# Binder design against an MLP-like protein

The target is an MLP-like protein from Oleaceae.

Target sequence: MGLKGKLTAQIELRAGGDVFHDLFRYTPHQIPNISPTTIQGCELHEGEWGTVGSVYTWKYTHDGKPQVAKEVIESIDEEKRSVTFKLIEGDLLESLKAFKVGFHVETHGDIDLVTWTLEYEKLNDDVDDPITLLGFCIKLAKDIESHHLKAV

Starting minibinder: MNFKIKLYKSKDGKEVFLMIKIDNDGYVFVFDEDEEEEDILERIKTRSPISKEVWKELKKNPKALKILKEMLKLKKFLQ

This is the structural model for those sequences.
Amino acid sequence: MGLKGKLTAQIELRAGGDVFHDLFRYTPHQIPNISPTTIQGCELHEGEWGTVGSVYTWKYTHDGKPQVAKEVIESIDEEKRSVTFKLIEGDLLESLKAFKVGFHVETHGDIDLVTWTLEYEKLNDDVDDPITLLGFCIKLAKDIESHHLKAV
Amino acid sequence: MNFKIKLYKSKDGKEVFLMIKIDNDGYVFVFDEDEEEEDILERIKTRSPISKEVWKELKKNPKALKILKEMLKLKKFLQ
Repeated sequence: MGLKGKLTAQIELRAGGDVFHDLFRYTPHQIPNISPTTIQGCELHEGEWGTVGSVYTWKYTHDGKPQVAKEVIESIDEEKRSVTFKLIEGDLLESLKAFKVGFHVETHGDIDLVTWTLEYEKLNDDVDDPITLLGFCIKLAKDIESHHLKAV
Repeated sequence: MNFKIKLYKSKDGKEVFLMIKIDNDGYVFVFDEDEEEEDILERIKTRSPISKEVWKELKKNPKALKILKEMLKLKKFLQ
């Protein structure tokens, strides 16, 4: 009913859960080689790779439009293999007052279960829930899986 | 408790995004465009911890479950 919302999706990956987590923390500049249609670049703006409080600048394509975002790592949980990024600047602020994207990974036998979570506040009632941005996250996870499986 | 159900087709038409929103908590599922209604429902019922929780809430609301089934049937016709 209100402007605040949360979207969650779970994806089963056959492998690559630890690589998934490490990629976003320490080596996100490699993601453009893995998923070039989603993410075109990531640069360290402030702090150090893989640390809470560091700021990453992302160049990405969503709904066919090149976009940029600066996101601070808000939290990391080693046991849950989770990272949460909080948006501080970027094109998404044209429709959202606040935005966080995060994931965590659970291993069940030979399957890694990745959970993506978007938390947001819309600027107004005319703004749709960002389902397609979650689709972006799902495609990204599938591309990382495919890349990892080819390297094995 | 408010249910909102949306069905989105991907840009290339190969996948369907299903959002089931319960109050402010949305759950998004991805299926192949040609997946049958019965198989989609079974995957929601059994696939993951989150999907099982969503199914539990749908069972408590026959009206929402009926709407979901009708929307999935229409997906089949819009190929």

All structures and changes in binding described here are computed predictions, not measurements.

## K6M, G26Q and S48T

Binder Lys6, in the first strand, forms a salt bridge with target Asp128 and touches Ile131. Third-strand Gly26 makes backbone hydrogen bonds with target Lys6 and Thr8, while loop residue Ser48 hydrogen-bonds to target Gln10.

This mutant is predicted to bind far worse, so the starting design remains the incumbent. No reliable binding geometry emerges. Glutamine may crowd the paired strands, though the simultaneous loss of lysine's charge clouds the explanation.

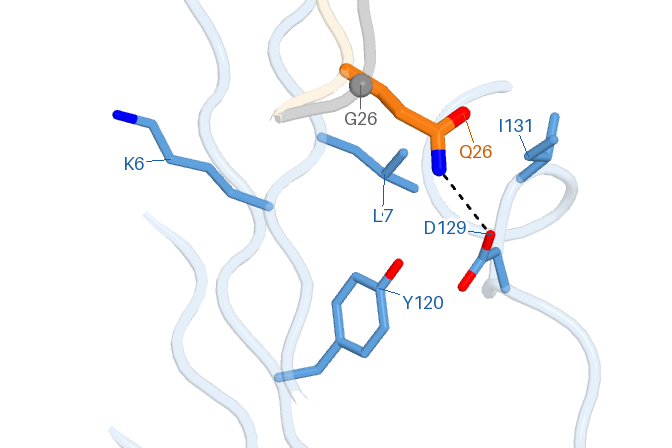
G26Q near target Lys6, Leu7 and Tyr120, with the old side chain gray, the new orange and target residues blue. These views use one predicted model apiece and draw its polar contacts as dashes; the text follows the consensus of the predictions, so the two can differ.

## N24M and R47I

In the binder's loops, Asn24 makes a backbone hydrogen bond with target Lys6, and Arg47 a salt bridge with target Glu12.

The substitutions leave predicted binding about as it is, and neither is kept. Met24 only grazes target Lys4, Gly5 and Lys6, and Ile47 grazes Glu12, suggesting that both original bonds are dispensable.

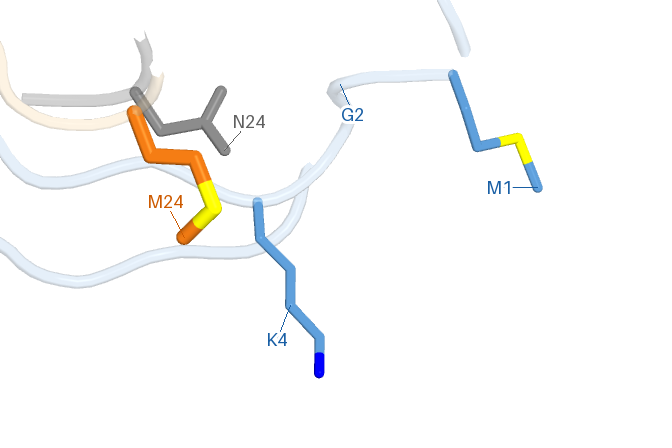
N24M near target Met1, Gly2 and Lys4.

## M19D, S48N and I50Q

The binder's second-strand Met19 rests against target Leu7, Asp129 and Ile131. Ser48 and second-helix Ile50 both hydrogen-bond to target Gln10.

The computed verdict is much worse binding, with no dependable placement, and the incumbent stays. Asp19 is a plausible cause, bringing negative charge to a largely hydrophobic patch beside target Asp129.

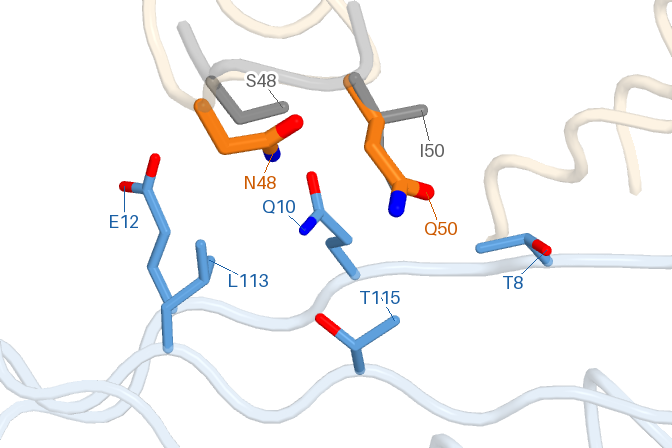
I50Q and S48N near target Thr8, Gln10 and Glu12.

## K6L, Y8G and Y27I

Binder Lys6 contacts target Asp128 and Ile131, first-strand Tyr8 leans on target Thr132, and third-strand Tyr27 brushes target Thr8.

These substitutions severely compromise predicted affinity and are discarded. The complex cannot be modelled with confidence. Losing two aromatic rings and introducing a flexible glycine may destabilize the binder's sheet.

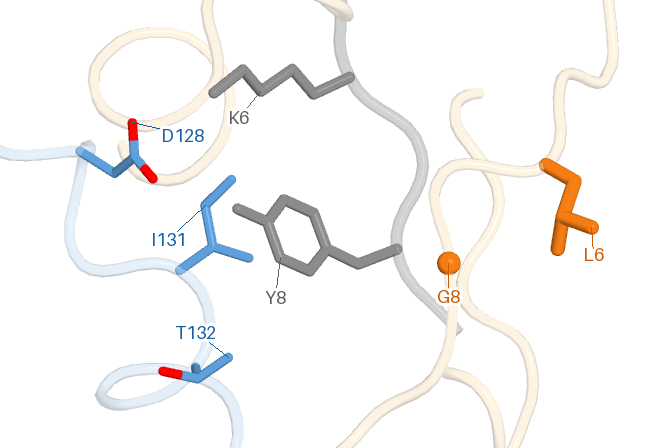
K6L and Y8G laid onto the incumbent's pose, near target Asp128, Ile131 and Thr132.

## N2P, R47Q and S48W

All three lie in binder loops. Asn2 has no lasting target contact, Arg47 pairs with target Glu12, and Ser48 bonds to target Gln10.

The binder is expected to bind about as tightly, so the incumbent stands. Pro2 stays clear, Gln47 and Trp48 hydrogen-bond to target Glu12, and Trp48 also reaches His108, Ile111 and Leu113. There seems to be room for bulk, but extra contacts bring no net gain here.

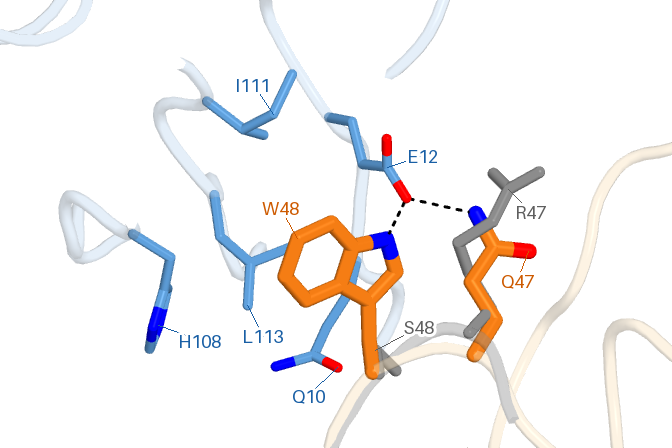
S48W and R47Q near target Glu12, His108, Ile111 and Leu113.

## Y8M, V28S and R47Y

Binder Tyr8 touches target Thr132, and Arg47 pairs with target Glu12. Third-strand Val28 bonds to the backbone of target Thr8 and meets helical Leu134.

The modelled interface is far worse, with an uncertain placement, and the mutant is dropped. Serine is smaller, more polar and less strand-favoring than valine, which could explain this, although V28S is not tested alone.

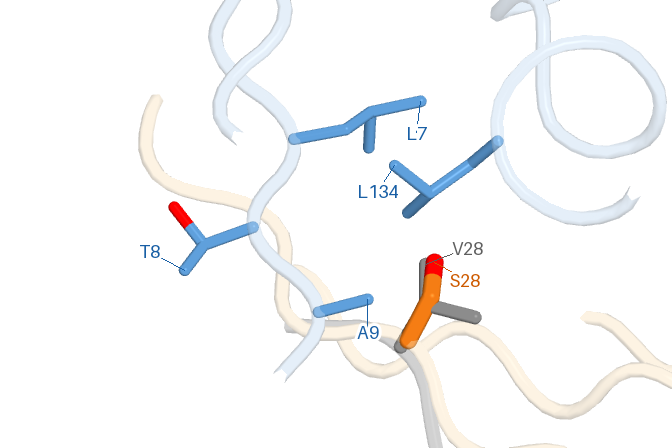
V28S near target Leu7, Thr8 and Leu134.

## E33L and K73R

Neither the binder's loop residue Glu33 nor its third-helix Lys73 touches the target consistently.

The pair leaves predicted binding essentially unchanged and is not retained. Both replacements also lack steady contacts, which probably explains the indifference.

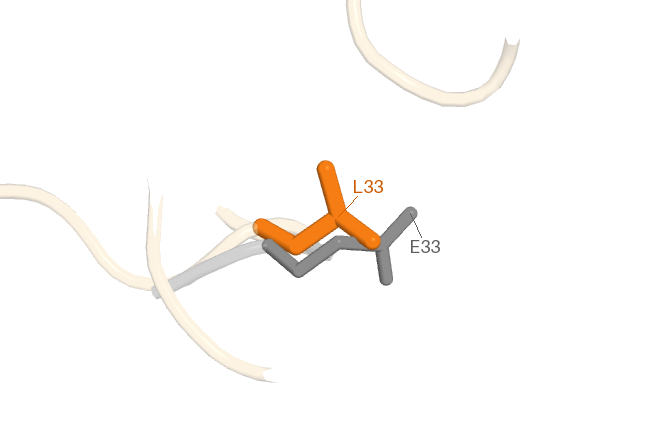
E33L, with no target residue close enough to draw.

## K4R and N24E

The binder's first-strand Lys4 forms a salt bridge with target Asp129, and Asn24 bonds to the backbone of target Lys6.

The computed verdict is steady, and the incumbent remains. Glu24 preserves the backbone bond, but Arg4 only skims target Asp129, and binder Tyr8 leaves target Thr132. Those two contacts appear secondary.

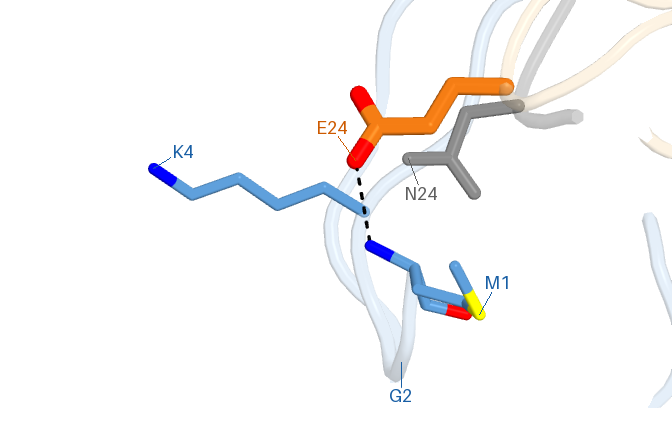
N24E near target Met1, Gly2 and Lys4.

## Y27S and V28Y

Binder Tyr27 lightly touches target Thr8, while Val28 bonds to that residue's backbone and contacts Leu134.

The substitutions sharply reduce predicted affinity, leaving no credible docked structure, and are rejected. Tyrosine may be too large where serine was too small, although losing the ring at position 27 could also matter.

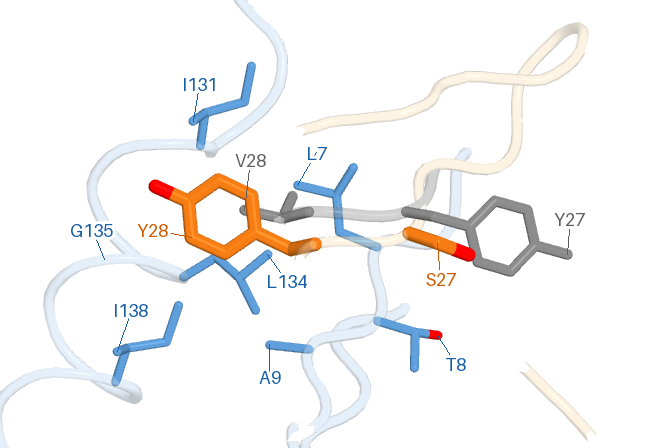
V28Y and Y27S near target Leu7, Thr8, Leu134 and Ile138.

## K11Y, S48T and L65M

The binder's loop residue Lys11 touches target Asp63 and hydrogen-bonds to its backbone. Ser48 bonds to target Gln10, and third-helix Leu65 has no stable target contact.

This mutant is expected to bind more tightly and becomes the incumbent. Tyr11 trades the hydrogen bond for packing against target Asp63 and Gly64. Thr48 keeps its bond and nestles against target Gln10, Glu12 and Leu113. Met65 stays clear, while binder Phe17 gains contact with target Thr132.

The ring and added methyl group plausibly improve the fit, though credit cannot be divided. The first mutant also carried S48T, so its loss probably arose from the other substitutions.

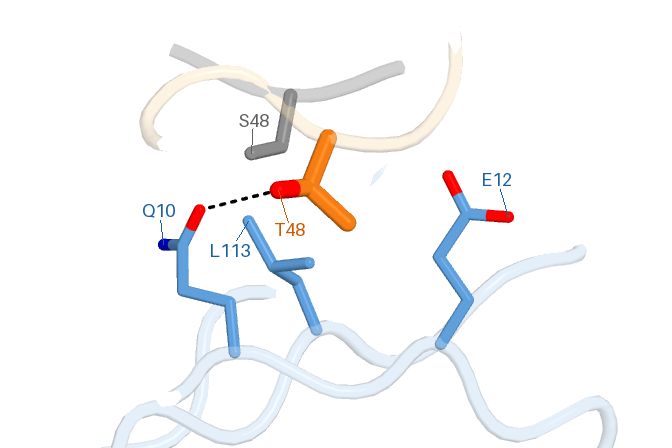
S48T near target Gln10, Glu12 and Leu113.

## D25E and R47G

In the new incumbent, third-strand Asp25 only just reaches target Lys6, and Arg47 merely brushes target Glu12.

The interface is predicted to bind better, and both substitutions are carried forward. Glu25 lies against target Lys6, forms a salt bridge with it and hydrogen-bonds to Thr8, probably because it is one carbon longer. Gly47 makes no steady contact, but neighboring Thr48 now touches target Ile11, so it may contribute indirectly. Binder Lys6 loses its bridge to target Asp128, and Met19 leaves target Asp129.

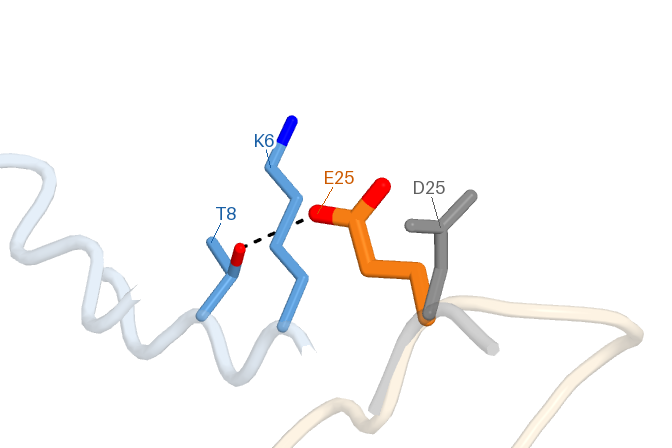
D25E near target Lys6 and Thr8.

## Y11H and E25G

Binder Tyr11 covers target Asp63 and Gly64, while Glu25 engages target Lys6 and Thr8.

The pair weakens predicted binding and is dropped. His11 keeps both contacts and bonds to the backbone of target Asp63, while binder Met19 and Lys21 regain target Asp129. Gly25, however, scarcely reaches target Lys6, making the missing glutamate the likelier cause.

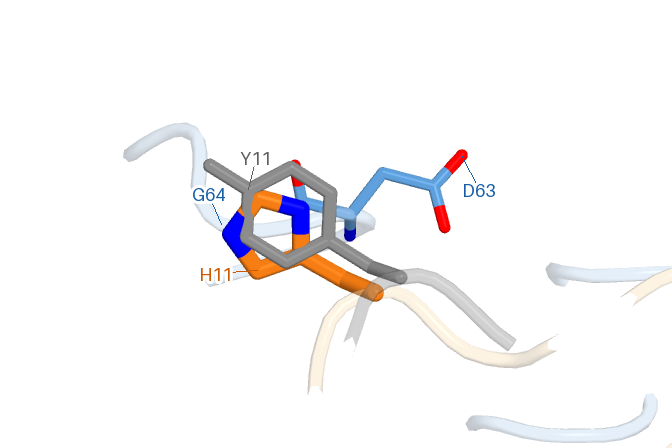
Y11H near target Asp63 and Gly64.

## E25K and T48D

Binder Glu25 pairs with target Lys6 and bonds to Thr8. Thr48 bonds to target Gln10 and touches Ile11 and Leu113.

The computed verdict is far worse binding, and the incumbent holds. Lys25 hardly contacts target Lys6, and Asp48 only rests against Gln10. Repulsion could act twice, between the lysines and between Asp48 and target Glu12.

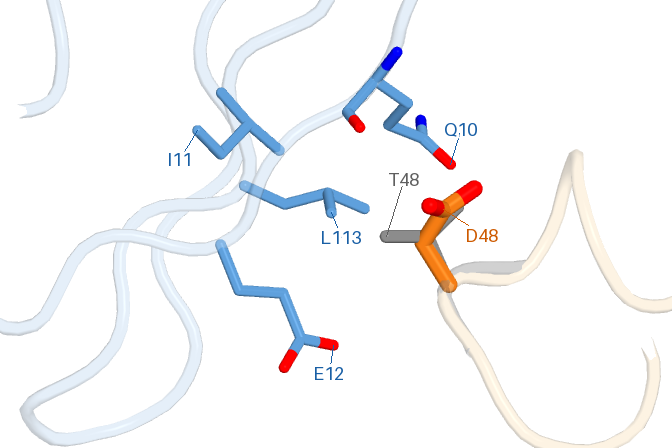
T48D near target Gln10, Ile11, Glu12 and Leu113.

## N24Y, Y27T and V30K

Binder Asn24 now only grazes target Lys6. In the third strand, Tyr27 sits against target Thr8, and Val30 against helical Ile138.

The substitutions greatly compromise predicted affinity and are discarded. No trustworthy complex emerges. Burying lysine against target Ile138 would be costly, but losing Tyr27 may also contribute.

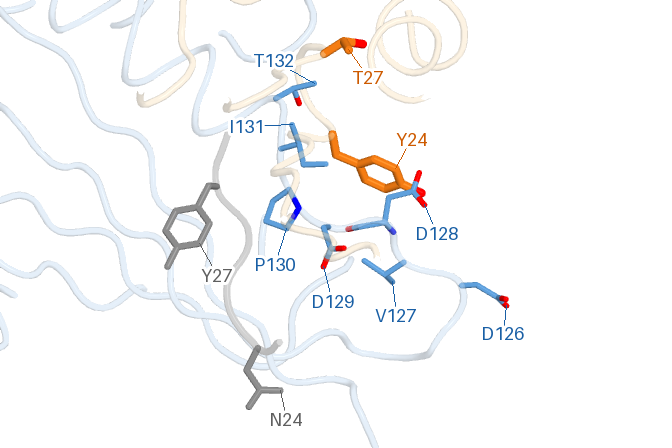
N24Y and Y27T laid onto the incumbent's pose, near target Asp128, Asp129 and Ile131.

## V30I, I50N and E53Y

Binder Val30 touches target Ile138. In the second helix, Ile50 contacts target Gln10 and makes a backbone hydrogen bond to it, while Glu53 has no regular target partner.

The binder is expected to bind about as tightly, so the incumbent stays. Ile30 and Asn50 preserve their contacts, and Tyr53 adds none. Binder Tyr27 and Thr48 lose touch with target Thr8 and Ile11, respectively. The tolerance likely reflects conserved hydrophobicity at 30 and reliance on backbone at 50.

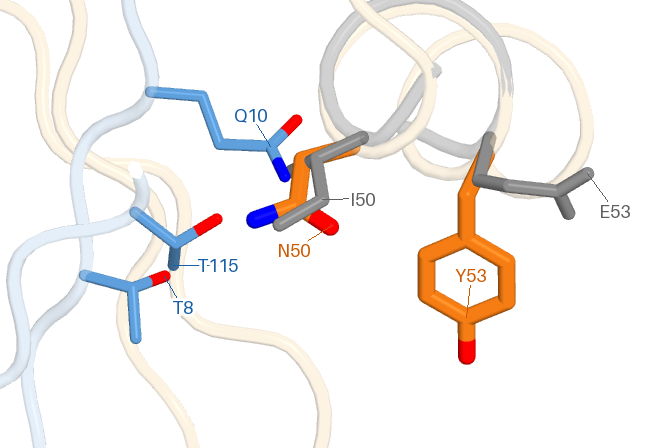
I50N and E53Y near target Thr8, Gln10 and Thr115.

## E25W and G26Y

Binder Glu25 engages target Lys6 and Thr8 through its side chain, and Gly26 does so through its backbone.

The modelled interface is far worse, with no convincing placement, and the mutant is rejected. Tryptophan forfeits the salt bridge, while tyrosine, like glutamine earlier, may obstruct strand pairing.

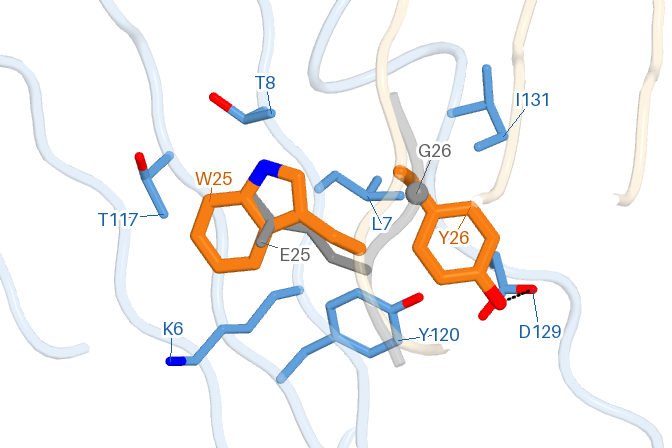
G26Y and E25W near target Lys6, Leu7, Thr8 and Tyr120.

## The resulting design

The best design combines K11Y, D25E, R47G, S48T and L65M. Its interface is confidently modelled, and it is predicted to bind far better than the start.

Final sequence: MNFKIKLYKSYDGKEVFLMIKIDNEGYVFVFDEDEEEEDILERIKTGTPISKEVWKELKKNPKAMKILKEMLKLKKFLQ

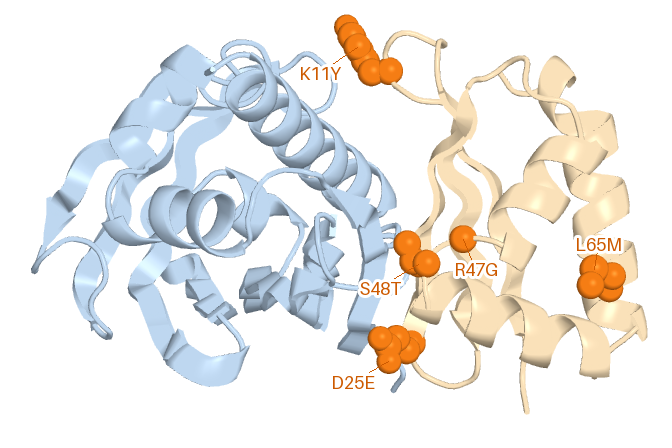
The final complex, with the target pale blue, the binder pale orange and substituted side chains as orange spheres.

## What this target wants

The predictions favor a binder strand paired with target Lys6 and Thr8, with glycine at 26 and valine at 28. Hydrophobic Phe17, Met19, Val28 and Val30 together cover target Leu7 and the helix face from Ile131 to Ile138. Isoleucine also appears acceptable at 30. Tyr8 and Tyr27 seem worth keeping, since every mutant replacing either fares much worse, always alongside other substitutions.

Around this core, the models favor glutamate at 25 for target Lys6, threonine at 48 for Gln10 and Leu113, and an aromatic ring at 11 for Asp63 and Gly64. Position 50 appears to contribute mainly its backbone, and the starting salt bridges from 4, 6 and 47 look expendable.

Although no substitution is tested alone, the predictions argue against bulk at 26, much smaller or larger residues at 28, charge at 19 or 30, loss of the acid at 25, and aspartate at 48.